A phenylalanine on one of the target's strands lies at the heart of this site, where the starting nanobody meets both its ring and its backbone. The target is an mRNA interferase from Lactococcus.

Target sequence: MTQIKQGDIIIANLNPKQGHEQQGFRPLLVLSNDIVDQYSNVVIVAPISSTERRLPLYIDLPKNLKTNGVVLLDQLTTIDYRSRGAKKAEAVSKEFLQEVLDVAQRIFKI

Starting nanobody: QVQLQESGGGLVQAGGSLRLSCAASGRTDSIKVSGWFRQAPGKEREFVAAVFLSTDITYNADSVKGRFTISRDNAKNTVSLQMNSLKPEDTAVYYCAASLVLETNEPAFDYWGQGTQVTVSS

Computed backbone of the complex, before any changes:
């Protein structure tokens, strides 16, 4: 299993069905830092979508990546990527990651 | 807008191998995920394998892990499924499918081939 770090784009199964296997893998941007994984064995991710729709919490991926799409910061979720078949596709730049995190933190401000 | 054509099906003895190919035509530059599904008589269609075309990351169903390999052939717009160590329970119609979105859920696949029969005899 490849070690997953903040700023990685991974492909993992977000919605496994109970009692039936569902192969619903999709790209996700890892937002949480290593401390969350270290202590809780999970990461916090935002899905990446092919949607053409744009809302204030949607951020376009840079054009130079293999992965294309829109990061959906209104759909943050927590996953145990070790049990969900995660594979790393690539990592975003630190500059892009900071941009995403700056927007994401706004949803938690009073 | 996308047409898919499977080839390579047939009759094979248990323990044997078979290679399926799927040729895509039309607006193939819009395909994000290619996959293989299969359906045995009287059963629901089930996921077999998928490849994310921009990253070449692949996934296999647990029932075929270690035996089947999905790959992109260097022939343009072709995806293949190498099936080794075949068992009678692999007998099914195999369908090639393509998705324009970055997901492998069966509903995400909008384009399907006609299917090719694979029969594994004991």
């Amino acid at each position: 299993m490849t070690q997953i770090k903040q700023g990685d784009i991974i492909i993992a199964n977000l919605n496994p069905k109970q009692g039936h296997e569902q192969q619903g893998f999709r790209p996700l941007l890892v937002l949480s830092n290593d401390i969350v994984d270290q202590y809780s064995n999970v990461v916090i991710v935002a899905p990446i979508s092919s949607t053409e729709r744009r809302l204030p919490l949607y951020i376009d991926l840079p054009k130079n990546l293999k992965t294309n799409g829109v990061v959906l910061l209104d759909q943050l979720t927590t996953i145990d990527y070790r049990s969900r078949g995660a594979k790393k596709a690539e990592a975003v730049s630190k500059e892009f990651l900071q941009e995403v995190l700056d927007v994401a933190q706004r949803i938690f401000k009073i | 807008q996308v047409q898919l054509q499977e080839s390579g099906g047939g009759l094979v003895q248990a323990g044997g191998s078979l290679r399926l190919s799927c040729a895509a035509s039309g607006r193939t530059d819009s395909i994000k995920v290619s996959g293989w599904f299969r359906q045995a008589p009287g059963k629901e269609r089930e996921f077999v394998a998928a490849v994310f075309l921009s990253t070449d990351i692949t996934y296999n169903a647990d029932s075929v892990k270690g035996r089947f390999t999905i790959s992109r052939d260097n022939a343009k717009n072709t995806v293949s499924l190498q099936m080794n160590s075949l068992k009678p329970e692999d007998t099914a119609v195999y369908y090639c499918a393509a998705s324009l979105v970055l997901e492998t859920n069966e509903p995400a696949f909008d384009y399907w081939g006609q299917g090719t029969q694979v029969t594994v005899s004991s």

Every structure and effect on binding here is a computed estimate, plausible but unmeasured. Residues are numbered sequentially along each chain, not by an antibody scheme. Each swap is made in the parent, the best design so far.

## Trial 1: T104S

The binder's T104, in CDR3, hydrogen-bonds to the backbone of target Q23 and F25, and also pairs its own backbone with F25. Serine ranks worse. The variant has no reliable pose; since serine keeps the hydroxyl, threonine's methyl may help hold that group in position.

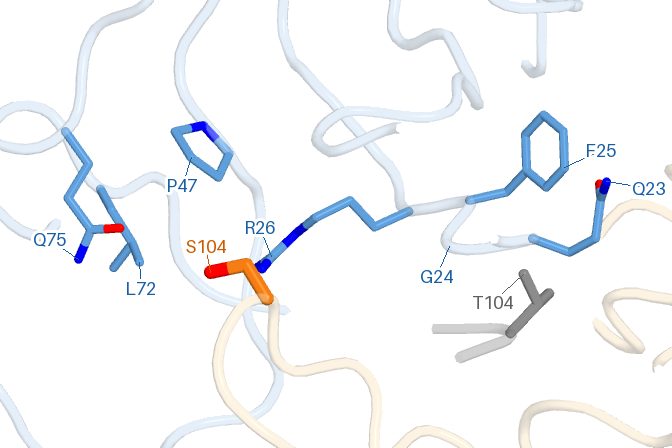
T104S laid onto the parent's pose near target Q23, G24 and F25, with the old side chain gray, the new one orange and the target blue. These views use one predicted model apiece and draw its polar contacts as dashes; a bond that most other predictions lack is treated as absent in the text.

## Trial 2: L102N

L102 in CDR3 rests on target P27. Predicted affinity is higher with asparagine, and this variant becomes the parent. N102 still lies against P27, while binder K32 loses its hydrogen bond to target N68. These contacts do not explain the gain.

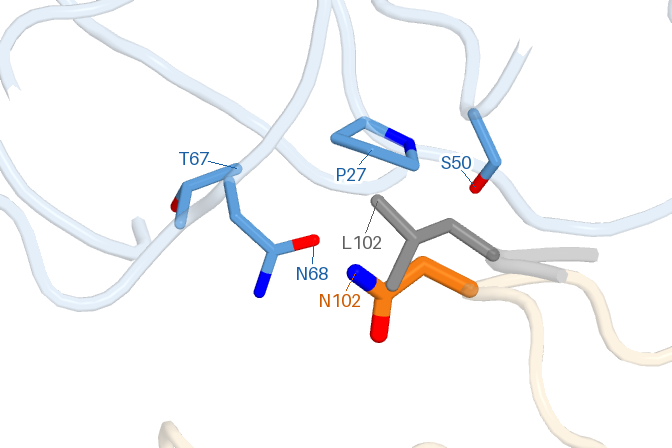
L102N with target P27, S50, T67 and N68.

## Trial 3: E103I

E103 in CDR3 lies along target R26 and forms a salt bridge with it. Isoleucine is expected to reduce affinity sharply. No dependable pose emerges, probably because a hydrocarbon side chain leaves the arginine without its charged partner.

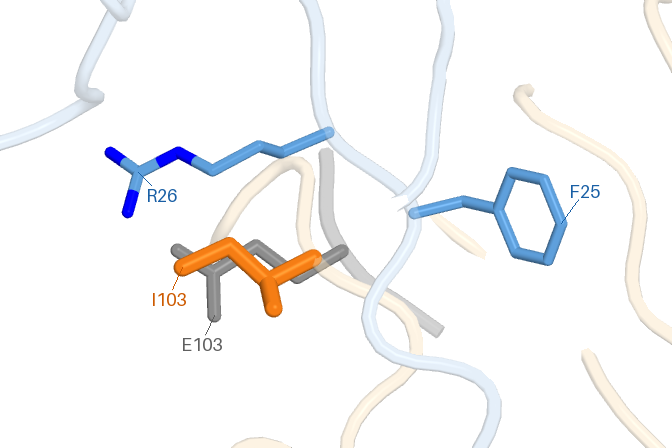
E103I beside target F25 and R26.

## Trial 4: Y59Q

Y59 in CDR2 hydrogen-bonds to the backbone of target I11 and G85 and presses against I11, F25 and K87. The glutamine variant is predicted to bind far better and is carried forward.

Q59 keeps the hydrogen bonds and the packing with F25 and K87, giving up the packing with I11. Binder framework residue F47 now reaches target Q23 and F25, and binder K32 regains its bond to target N68. A slimmer, more flexible side chain may satisfy the same backbone groups while letting the framework settle closer.

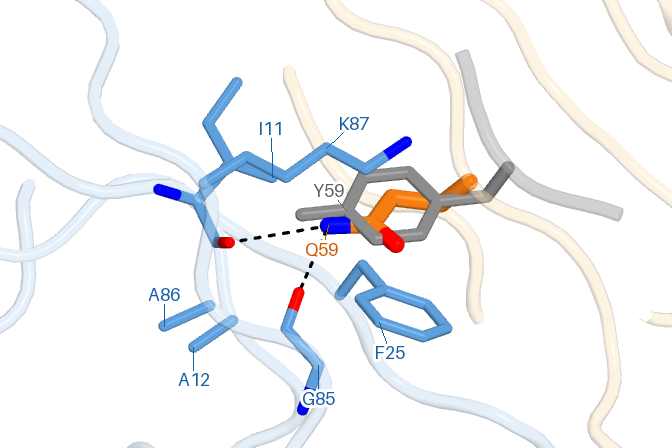
Y59Q among target I11, F25, G85 and K87.

## Trial 5: N105A

In the parent, CDR3 residue N105 only grazes target Q22, Q23 and G24. Predicted affinity is about the same with alanine, so the swap is not kept. A105 brushes the same loop, suggesting that this side chain contributes little.

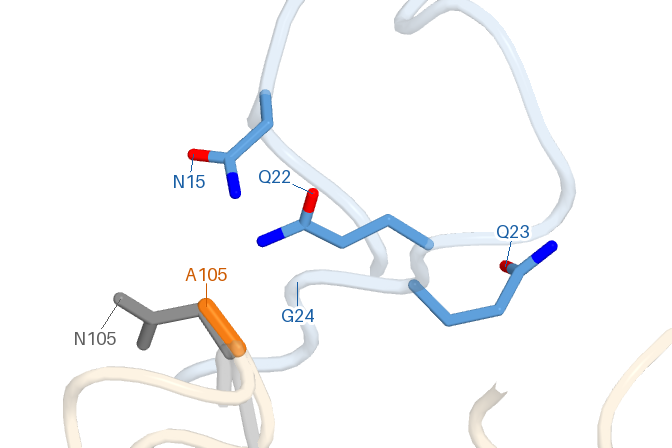
N105A near target Q22, Q23 and G24.

## Trial 6: T55V

T55 in CDR2 sits against target K66 and A89. Valine is expected to enhance affinity, and it joins the parent. V55 has the same partners. Trading a hydroxyl for a methyl preserves the shape and probably better suits the alanine and the hydrocarbon stem of the lysine.

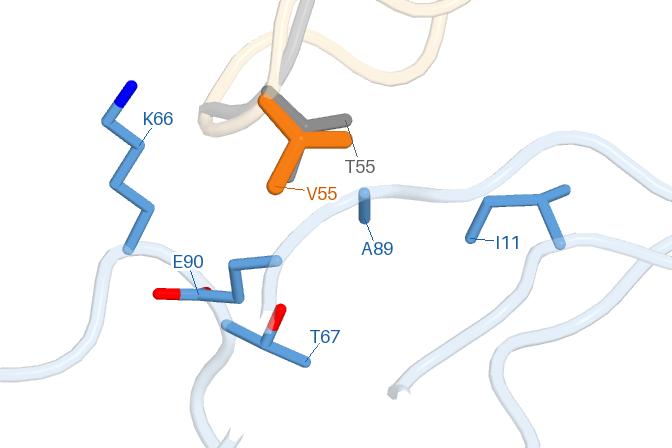
T55V with target K66, A89 and their neighbors.

## Trial 7: Q59Y

Binder Q59 bonds to the backbone of target I11 and G85 and leans on F25 and K87. With tyrosine restored, the design ranks worse, so glutamine stays.

Y59 keeps those contacts and adds packing with I11, and binder N105 gains a backbone hydrogen bond with target Q23. However, binder F47 comes away from target F25. This supports the idea that the bulky ring hinders the framework's approach.

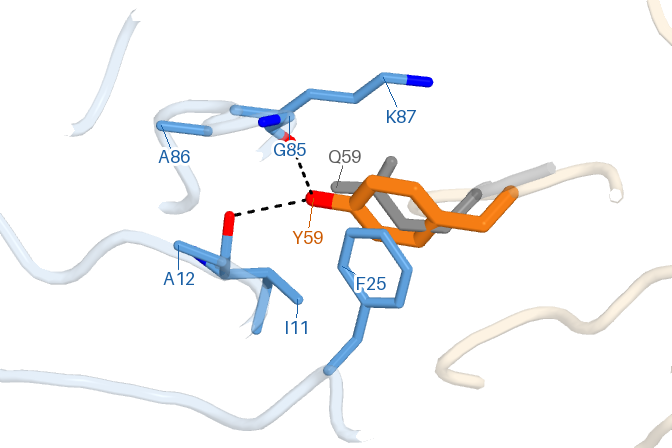
Q59Y among target I11, F25, G85 and K87.

## Trial 8: I57T

I57 in CDR2 nestles among target I11, K87 and A89. The predicted effect of threonine is strongly negative. The binder cannot be placed with confidence; a shorter, polar side chain likely covers this nonpolar patch poorly.

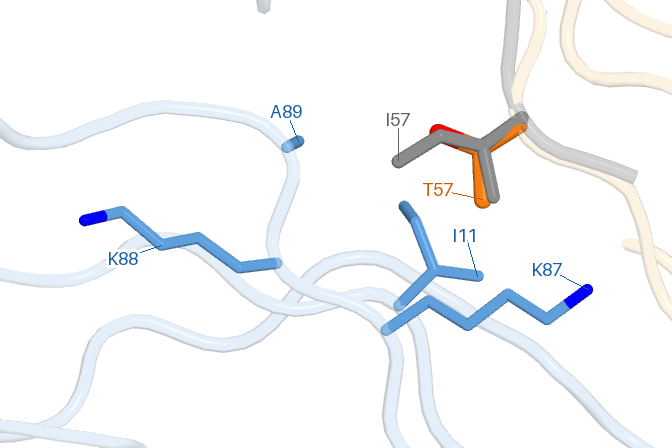
I57T laid onto the parent's pose beside target I11, K87 and A89.

## Trial 9: T58S

T58 in CDR2 hydrogen-bonds to target K87 through its own backbone. Serine ranks about level, and the parent is unchanged. S58 makes the same bond, which should not require the missing methyl.

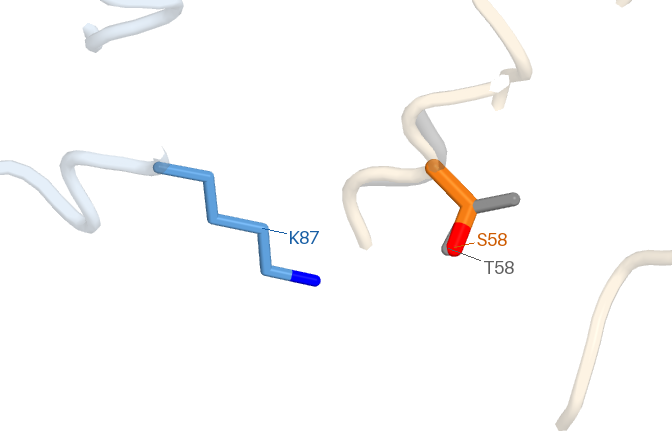
T58S next to target K87.

## Trial 10: F52Y

F52 in CDR2 fits against target I11, F25 and R26. Predicted affinity is far lower with tyrosine. There is no trustworthy pose to inspect, but the added hydroxyl may find neither room nor a polar partner.

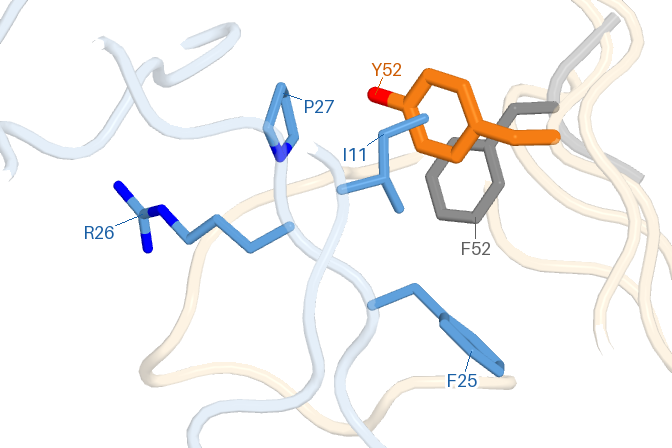
F52Y with target I11, F25, R26 and P27.

## Trial 11: F52W

Tryptophan replaces binder F52 at its contact with target I11, F25 and R26. This variant is predicted to bind much worse. Its placement is uncertain, and the larger ring system plausibly overfills the space. Aromatic character alone appears insufficient.

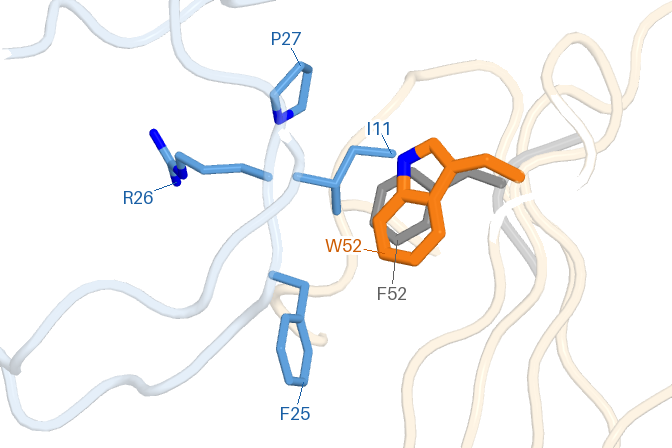
F52W with target I11, F25, R26 and P27.

## Trial 12: S54E

S54 in CDR2 hydrogen-bonds to the backbone of target K66. Glutamate is expected to reduce affinity greatly, and the complex has no settled pose. Despite the nearby lysine, a long carboxylate side chain is probably a poor substitute for a small hydroxyl tucked against the backbone.

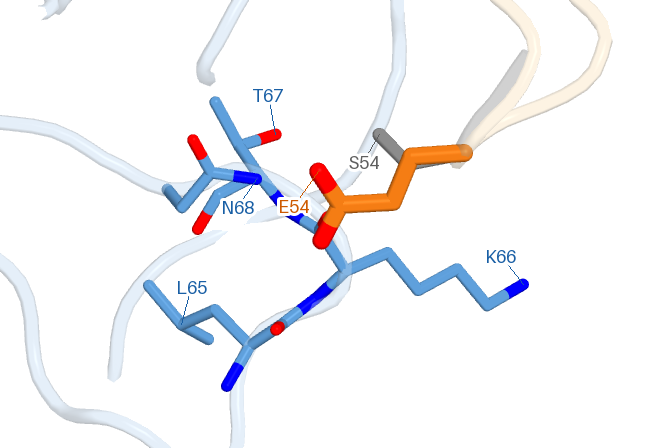
S54E laid onto the parent's pose near target K66, T67 and N68.

## Trial 13: S54H

Histidine takes the place of binder S54, the partner of the target's K66 backbone. The predicted effect is negative. H54 bonds to target N68 instead, so the ring seems too large to reproduce serine's geometry, and the new bond apparently does not compensate.

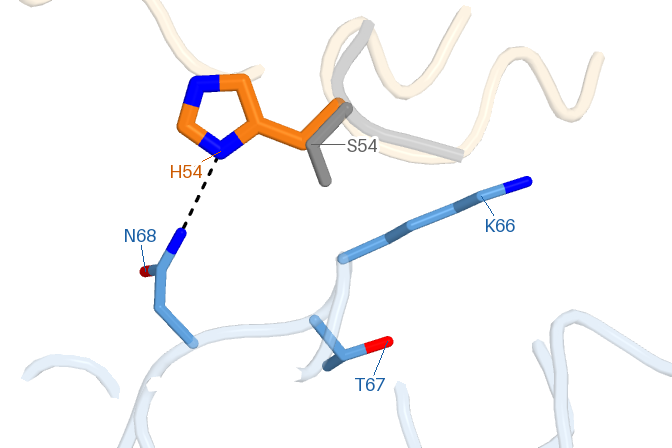
S54H near target K66, T67 and N68.

## Trial 14: V101F

V101 in CDR3 touches target S50. Phenylalanine ranks worse. F101 still meets S50, and binder N102 gains hydrogen bonds to target S50 and N68, but binder E103 no longer packs against target R26. The extra bulk may shift CDR3 at the expense of a more useful contact.

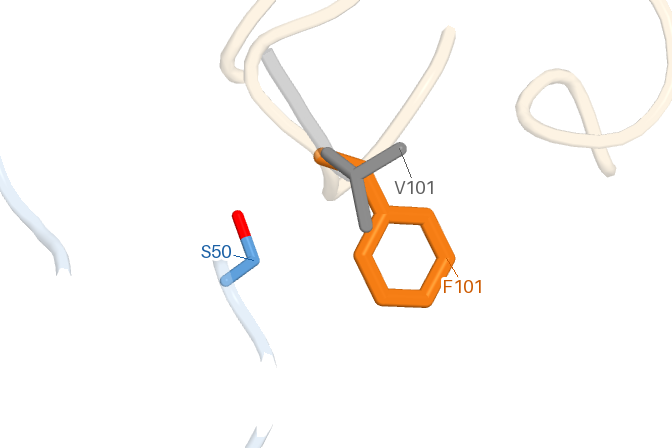
V101F beside target S50.

## Trial 15: E106L

E106 in CDR3 makes only glancing contact with target Q22. Leucine leaves predicted affinity essentially unchanged and is not retained. L106 has no consistent target partner, as might be expected at the rim of the interface.

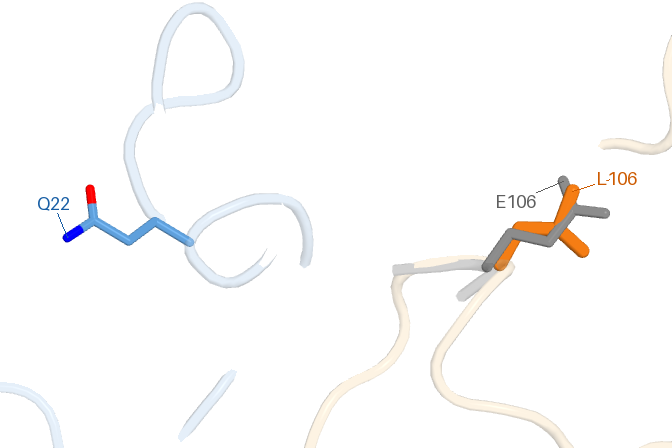
E106L near target Q22.

## Trial 16: F52R

Arginine replaces the binder's F52 ring, which rests on target I11, F25 and R26. The variant ranks far worse and lacks a reliable pose. A positive charge likely suits neither the nonpolar residues nor the neighboring R26.

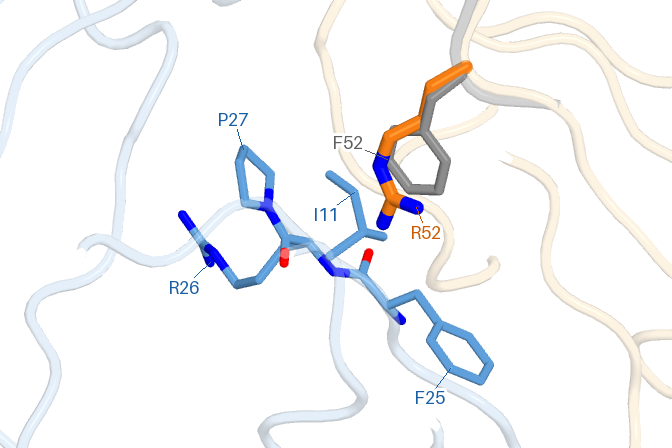
F52R laid onto the parent's pose with target I11, F25, R26 and P27.

## Trial 17: T104V

Binder T104 hydrogen-bonds through its side chain to the backbone of target Q23 and F25, and also packs and pairs backbones with F25. With valine, predicted affinity is lower.

V104 retains the packing and backbone pairing but cannot make the side-chain bonds. Taken with the serine trial, this suggests that the position uses both the hydroxyl and the branched shape of threonine.

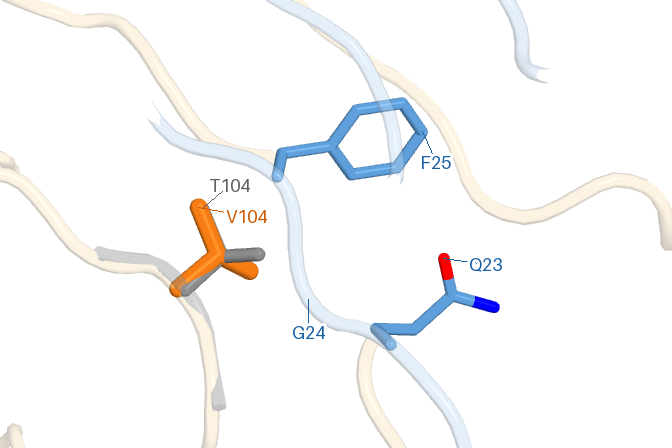
T104V against target Q23, G24 and F25.

## Trial 18: F52M

Methionine stands in for binder F52 against target I11, F25 and R26. The design is predicted to bind far worse, with no well-defined pose. Hydrophobicity alone seems inadequate; all the swaps here point to a need for the size and flatness of a plain phenyl ring.

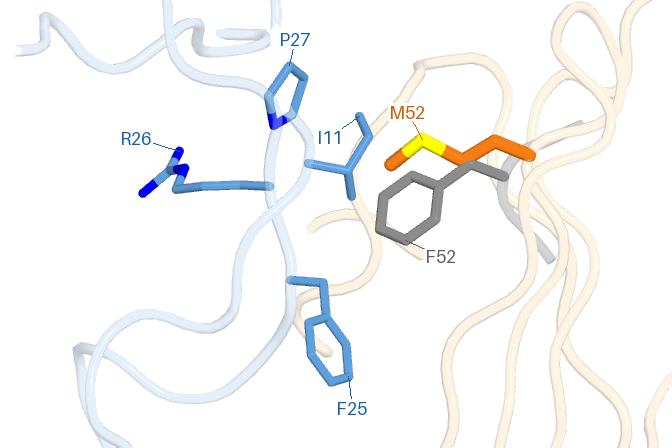
F52M with target I11, F25, R26 and P27.

## The resulting design

The best design carries T55V/Y59Q/L102N. It ranks far better than the starting nanobody, and its interface is modelled with confidence.

Final sequence: QVQLQESGGGLVQAGGSLRLSCAASGRTDSIKVSGWFRQAPGKEREFVAAVFLSVDITQNADSVKGRFTISRDNAKNTVSLQMNSLKPEDTAVYYCAASLVNETNEPAFDYWGQGTQVTVSS

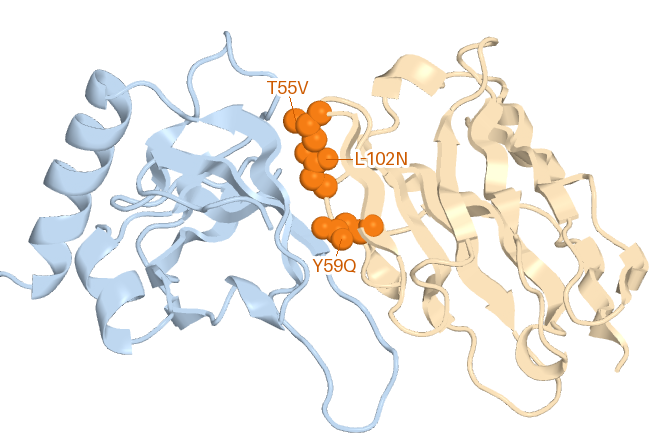
The whole final complex, with the target pale blue, the binder pale orange and the side chains changed by T55V/Y59Q/L102N as orange spheres.

## What this target wants

The predictions favor a CDR2 that fits closely over target I11, F25 and A89, with phenylalanine at binder position 52, isoleucine at 57 and a small nonpolar valine at 55. Beside these, they favor polar side chains sized to reach the target backbone: serine at 54, and glutamine over tyrosine at 59.

In CDR3, they favor glutamate at 103 to pair with target R26 and threonine at 104 to bond with the backbone of target Q23 and F25. Asparagine is preferred to leucine at 102, for unclear reasons. Binder positions 58, 105 and 106 tolerate the swaps tried.

For predicted affinity, avoid replacing the binder's F52, enlarging 54 or 101, making 57 smaller and polar, removing the charge at 103, or taking either the methyl or the hydroxyl from T104.